# Designing a nanobody against a fungal glutaredoxin

The surface this nanobody covers centres on a cysteine and two nearby tyrosines, bordered by short loops and polar helix faces. It belongs to a glutaredoxin from Pezizomycotina.

Target sequence: MSAAKTKAQSIIDENPVAVFSKSYCPYCKATKQLLSDAGAKYYTIELDQVDDGADIQAALREINGQSSVPNIYINKKHIGGNSDLQAKKGDLASLLKEAGAV

Starting nanobody: QVQLQESGGGLVQAGGSLRLSCAASGSTGIIYARDWDRQAPGKQRELVATIASDGTIRYADSVKGRFTISRDNAKNTVYLQMNSLKPEDTAVYYCNADVAIDGNGLRLYWGQGTQVTVSS

Predicted complex (target, then binder):
Amino acid sequence: MSAAKTKAQSIIDENPVAVFSKSYCPYCKATKQLLSDAGAKYYTIELDQVDDGADIQAALREINGQSSVPNIYINKKHIGGNSDLQAKKGDLASLLKEAGAV
Amino acid sequence: QVQLQESGGGLVQAGGSLRLSCAASGSTGIIYARDWDRQAPGKQRELVATIASDGTIRYADSVKGRFTISRDNAKNTVYLQMNSLKPEDTAVYYCNADVAIDGNGLRLYWGQGTQVTVSS
Repeated sequence: MSAAKTKAQSIIDENPVAVFSKSYCPYCKATKQLLSDAGAKYYTIELDQVDDGADIQAALREINGQSSVPNIYINKKHIGGNSDLQAKKGDLASLLKEAGAV
Repeated sequence: QVQLQESGGGLVQAGGSLRLSCAASGSTGIIYARDWDRQAPGKQRELVATIASDGTIRYADSVKGRFTISRDNAKNTVYLQMNSLKPEDTAVYYCNADVAIDGNGLRLYWGQGTQVTVSS
């Protein structure tokens, strides 16, 4: 397992909510806003601001098939991107409670 | 689909300069950022420079003051001016672009890479 894949998996396993993000991405900002509005405690890593960000993004493609950002996990389960999370807005409070993120 | 074509790599003596170009074509989506990354043999790929659509620029600490990223929006091209080159800068340089694919996110597209070799 590559160092980047190990790091990505650790972030997923260690955080109730993990958002793999880029600082300039408006869909990443929308995801963070929805989580913040729901009162969630979430971990975020800005892949454009870390030296291994491209490798982490490639590793996520290997792990879950998604090469885009935001790449969102709640309770170690892959949610998908921003529109996937927005579609779960009605269930979000329950998902976050189950994850221990509120 | 976005296609990215790097050019301008080659062999240069330490202290010299090169200018890399990356032309983008085939995209109907919005490009939110253009980056240069590099990978030396046996090393992890690392970010070198980024320029976001709003003009925000970031450099890796190892290249600050020596490399300059710029863009020409009319030509859909980004440039990396590399000055004061060192043997440690030897790597394959990749350009990439983050492109909006819908309301879901940004997808990263990569060029094929161009070799930069800095001799001592």

Numbering runs sequentially along each chain and follows no antibody scheme. Every structure and outcome here is a computer prediction, with no binding measured.

At the start, the binder's CDR3 loop reaches from target K22, Y24 and Y27 to V69 and the stretch from G81 to D84, while CDR1 and CDR2 lean on target Y24. Every change is made to the binder, and each design is compared with the baseline, the best design so far.

## 1. What do D98Y and L108E do in CDR3?

The pair is predicted to be harmful. Binder D98 forms a salt bridge with target K22 and a hydrogen bond to Y24. Neutral tyrosine can hydrogen-bond to K22, but gives up both the charge pairing and Y24. Binder E108 trades leucine's contact with target Q57 for a salt bridge to R61, which apparently does not compensate. Neither change is kept.

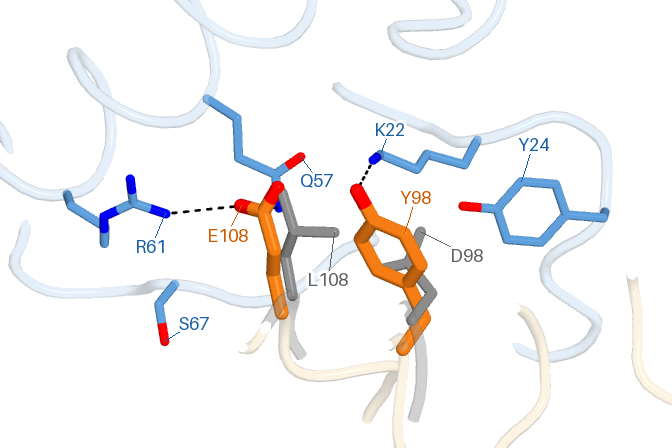
D98Y and L108E near target K22, Y24, Q57 and R61, with old side chains gray, new ones orange and target residues blue. In every panel, a dashed line is a polar contact in that particular model; the text counts only contacts that most of the models share.

## 2. How do G103R and L108Y fare in CDR3?

This design comes out ahead in the prediction. Binder R103 keeps glycine's backbone hydrogen bond to target N82, adds one to S83 and rests against Y27. Binder Y108 still meets target Q57 and now bonds backbone to backbone with S67, which framework W110 also reaches. The longer side chains may help seat the loop, though their shares cannot be separated. Both changes enter the baseline.

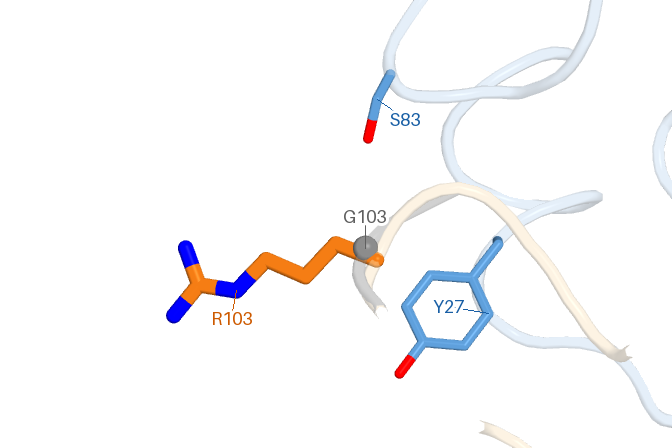
G103R beside target Y27 and S83.

## 3. What follows from D102S and G105R in CDR3?

Predicted binding is greatly reduced. Binder D102 only grazes target Y27, and G105 lies lightly against Y27, V69 and P70. The variant cannot be placed reliably, so its contacts are unknown. Arginine may be too bulky for glycine's place, but the serine could also contribute. The baseline stands.

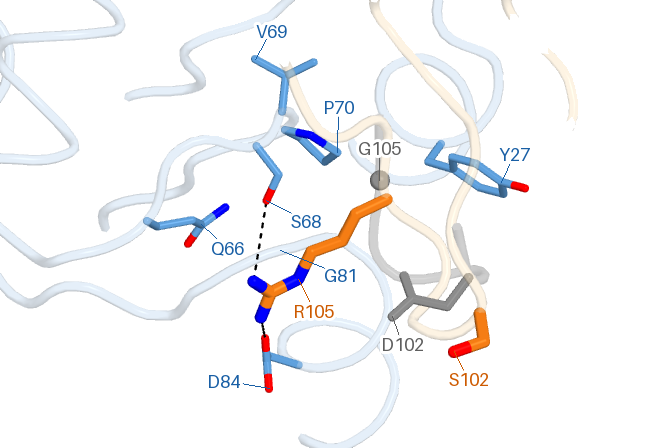
D102S and G105R near target Y27, V69 and P70.

## 4. What does D98P do on its own?

It is expected to hurt badly, leaving no dependable model of the complex. Proline cannot supply binder D98's salt bridge to target K22 or its hydrogen bond to Y24, and it also constrains the backbone. Either effect could explain the result, and aspartate stays.

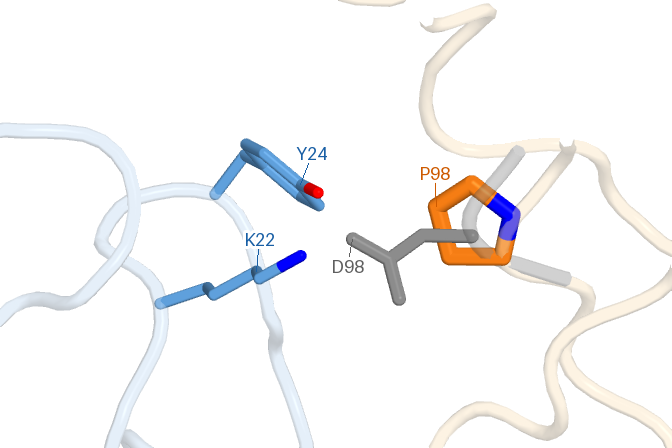
D98P beside target K22 and Y24.

## 5. What happens with R107G and Y108G in CDR3?

The design comes out behind in the prediction. Binder position 107 has little contact before or after, but G108 loses tyrosine's hold on target Q57 and S67. Binder W110 also leaves S67. Adjacent glycines probably loosen the strand, so even a backbone hydrogen bond can depend on side chains. Both changes are dropped.

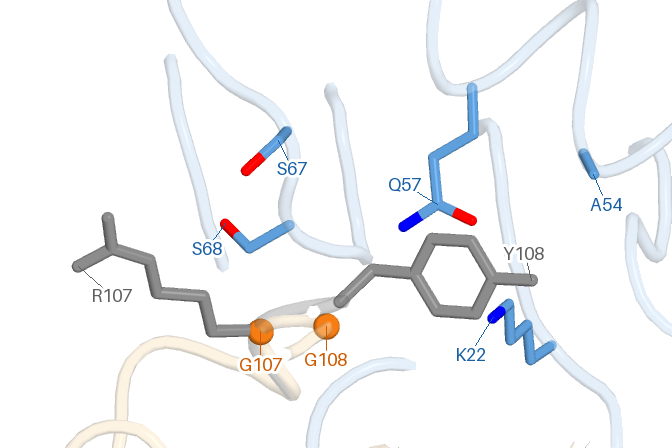
R107G and Y108G near target Q57, S67 and S68.

## 6. How do R103H and L106V affect CDR3?

They are expected to reduce affinity sharply, and no trustworthy bound arrangement emerges. In the baseline, binder R103 meets target Y27, N82 and S83, while L106 nestles among Y24, C25 and Y27 and bonds to the V69 backbone. Shorter valine may fill that hydrophobic site poorly, though histidine's part is unresolved. Neither is adopted.

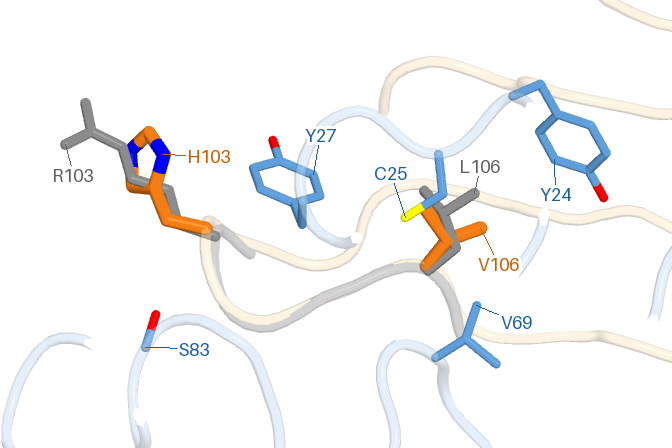
R103H and L106V near target Y24, C25, Y27, V69 and S83.

## 7. What is the effect of A33L in CDR1?

The change is predicted to be harmful. Alanine and leucine both touch target Y24, but with leucine, binder Y108 loses target Q57 and S67, and W110 loses S67. The extra bulk may shift the whole nanobody enough to disturb these other contacts. Alanine remains.

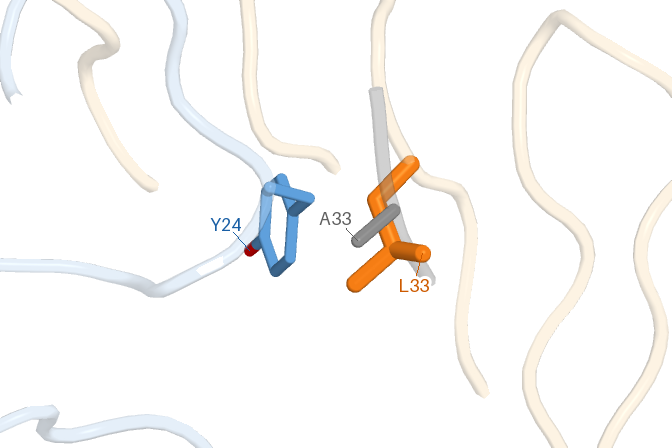
A33L against target Y24.

## 8. Where does D98E leave the design?

It falls far behind in the prediction, with no reliable placement on the target. Glutamate keeps the negative charge and is just one methylene longer. This suggests that binder D98 needs its exact reach, as well as its charge, to engage target K22 and Y24 together. The change is discarded.

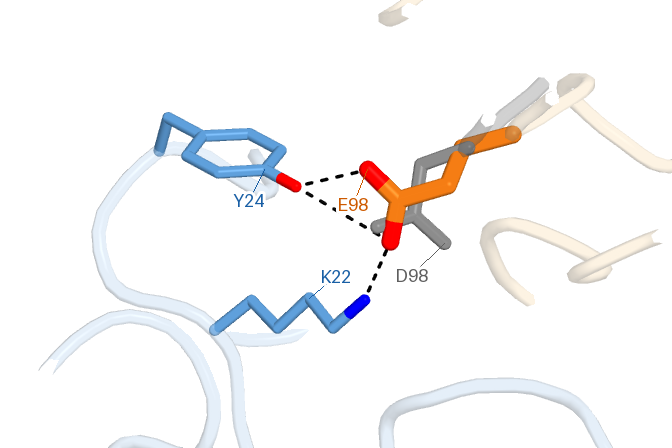
D98E beside target K22 and Y24.

## 9. What comes of N104T and G105N in CDR3?

Predicted binding is reduced. Binder N104 hydrogen-bonds along target N82, S83 and D84, at the start of a helix, whereas threonine merely touches S83. Binder N105 gains a bond to the target N82 backbone, but R103 loses Y27, N82 and S83. Asparagine's amide probably suits this helix end best from position 104. The baseline keeps N104 and G105.

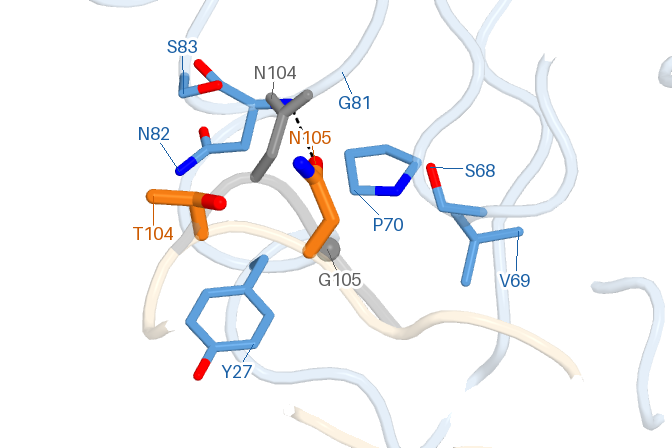
N104T and G105N near target G81, N82 and S83.

## 10. How does D102P fare in CDR3?

It is predicted to be helpful. Like aspartate, proline only brushes target Y27. Binder N104 now bonds to target S83 through its side chain instead of its backbone, while R103 loses its contacts with Y27 and S83. These shifts do not explain the gain; proline may steady the turn, or removing the charge may help. P102 joins the baseline.

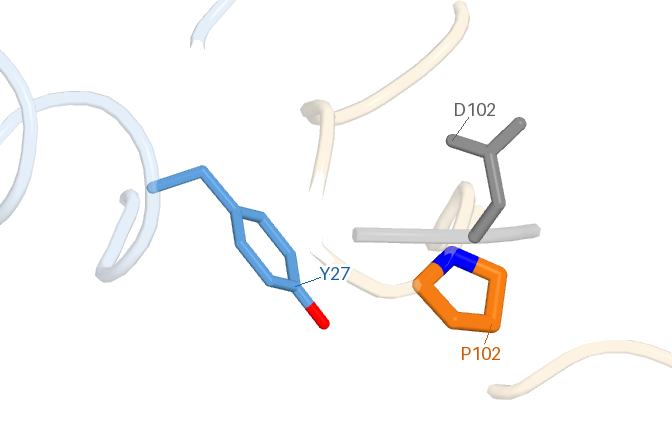
D102P beside target Y27.

## 11. What do L106M and R107L do in CDR3?

Together they are expected to hurt severely, and the bound position becomes uncertain. Binder L106 sits against target Y24, C25 and Y27, while R107 only skims S67 and S68. Flexible, unbranched methionine may fit leucine's site poorly, although this design alone cannot separate the changes. The pair is set aside.

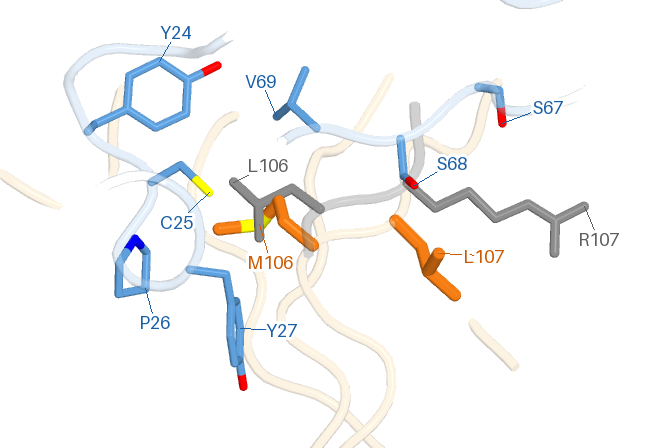
L106M and R107L near target Y24, C25, Y27, S67 and S68.

## 12. What happens with A33E in CDR1 and R107N in CDR3?

The pair comes out behind in the prediction. Binder E33 adds a hydrogen bond to target Y24, and N107 bonds to S67 and lies against S68, closer than arginine did. However, binder R58 in CDR2 loses target Q49. As with A33L, a larger residue at 33 accompanies losses elsewhere, hinting at limited room. Neither change is retained.

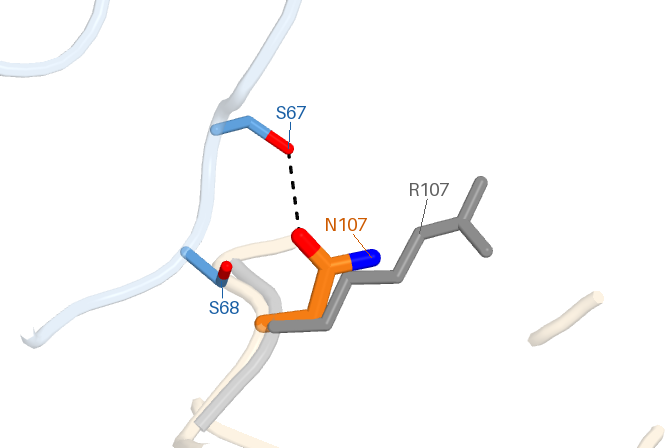
R107N beside target S67 and S68.

## 13. What does A100N do in CDR3?

It is expected to reduce affinity. Binder A100 hardly reaches target Y27, while asparagine both touches it and hydrogen-bonds to it. The contacts alone do not account for the decline. One possibility is that stripping water from an amide beside the aromatic ring costs more than the bond returns. The baseline is unchanged.

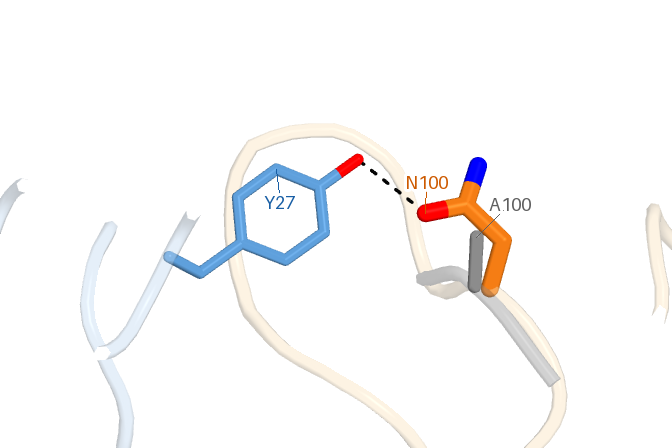
A100N beside target Y27.

## 14. How does D98H compare with the baseline?

Predicted binding is much reduced. Histidine hydrogen-bonds to target K22 and Y24, but cannot make aspartate's salt bridge. Binder R58, N104 and W110 also lose contacts with target Q49, S83 and R61, respectively. Together with the tyrosine, proline and glutamate results, this points to a need for a short, negatively charged side chain. D98 stays.

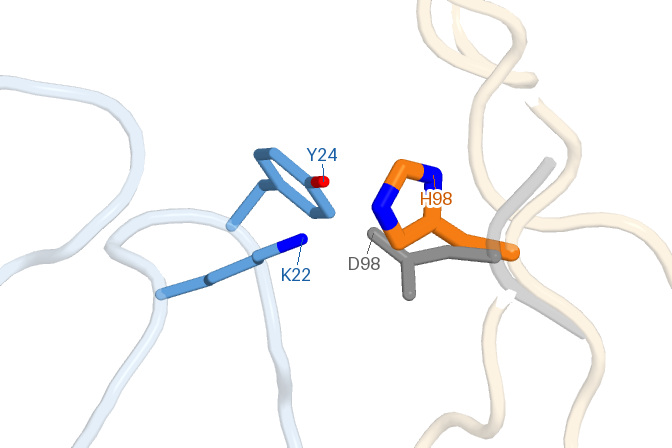
D98H beside target K22 and Y24.

## 15. What follows from P102G and L106I in CDR3?

The pair is predicted to be very harmful. Binder G102 gains a backbone hydrogen bond to target Y27, and I106 keeps leucine's contacts while also pressing against V69. Binder R58 loses a bond to target Q49, but the contacts hardly explain so large a drop. Glycine's flexibility or isoleucine's branch near the backbone may unsettle the loop. Both are dropped.

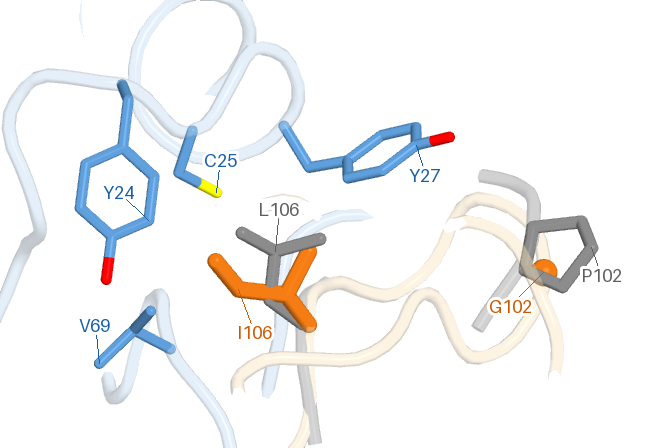
P102G and L106I near target Y24, C25, Y27 and V69.

## 16. How do A100L and R107L fare in CDR3?

They are expected to enhance affinity. Both positions go from glancing to close contact: binder L100 against target Y27, and L107 against S67 and S68. Binder A52 also meets target Y24, although L106 lets go of Y27. Nonpolar bulk plausibly covers these surfaces without burying polar groups, but neither change is tested alone. L107's presence here makes methionine the likelier problem in design 11. Both leucines are carried forward.

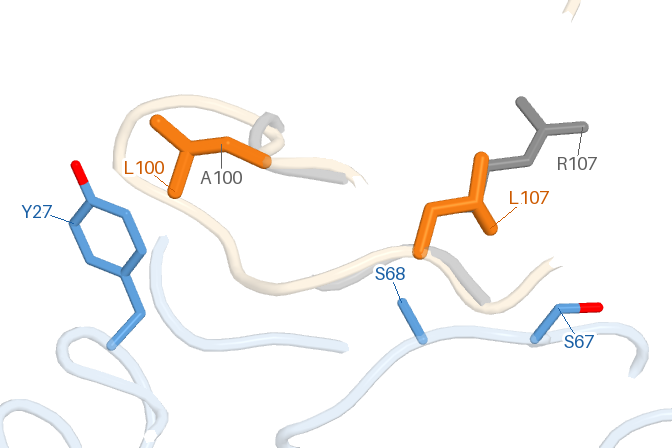
A100L and R107L near target Y27, S67 and S68.

## 17. What is the effect of R34T in CDR1?

It is expected to hurt greatly, and the complex can no longer be modelled with confidence. Binder R34 has no persistent contact with the target, so interface contacts offer no explanation. Its long side chain may support the nanobody's own loops. Arginine is kept.

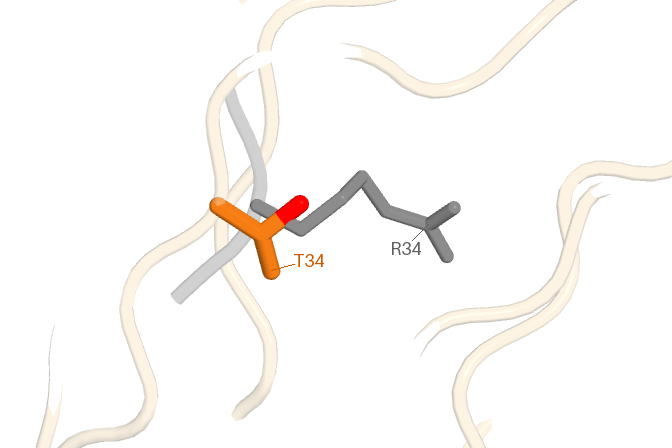
R34T laid onto the earlier design's pose, with no target residue near enough to draw.

## The best design and what this target wants

Design 16 is the best overall, combining A100L, D102P, G103R, R107L and L108Y. It comes out far ahead of the start in the prediction, with a confidently modelled interface.

Final nanobody: QVQLQESGGGLVQAGGSLRLSCAASGSTGIIYARDWDRQAPGKQRELVATIASDGTIRYADSVKGRFTISRDNAKNTVYLQMNSLKPEDTAVYYCNADVLIPRNGLLYYWGQGTQVTVSS

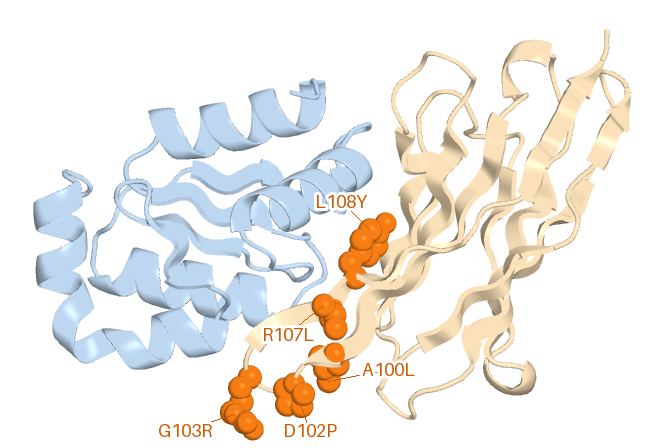
The whole final complex, with the target pale blue, the binder pale orange and side chains that differ from the start as orange spheres.

The predictions favor an interface carried by CDR3. Binder position 98 wants aspartate, with the charge and length to meet target K22 and Y24. Position 104 favors asparagine at the helix start around target N82 and S83, and 106 favors leucine against Y24 and C25, though both were only changed alongside other residues.

Around these anchors, the predictions favor binder L100 against target Y27, L107 over S67 and S68, and Y108 along Q57 and S67. The turn does well with P102, R103 and a small G105. Outside CDR3, they favor keeping A33 small beside target Y24 and preserving R34, even without a lasting target contact.

They argue against replacing D98, swapping L106 for similar hydrophobic residues, or adding glycines to CDR3. An extra hydrogen bond is not enough to justify a change: several designs gain one and still fall behind in predicted binding.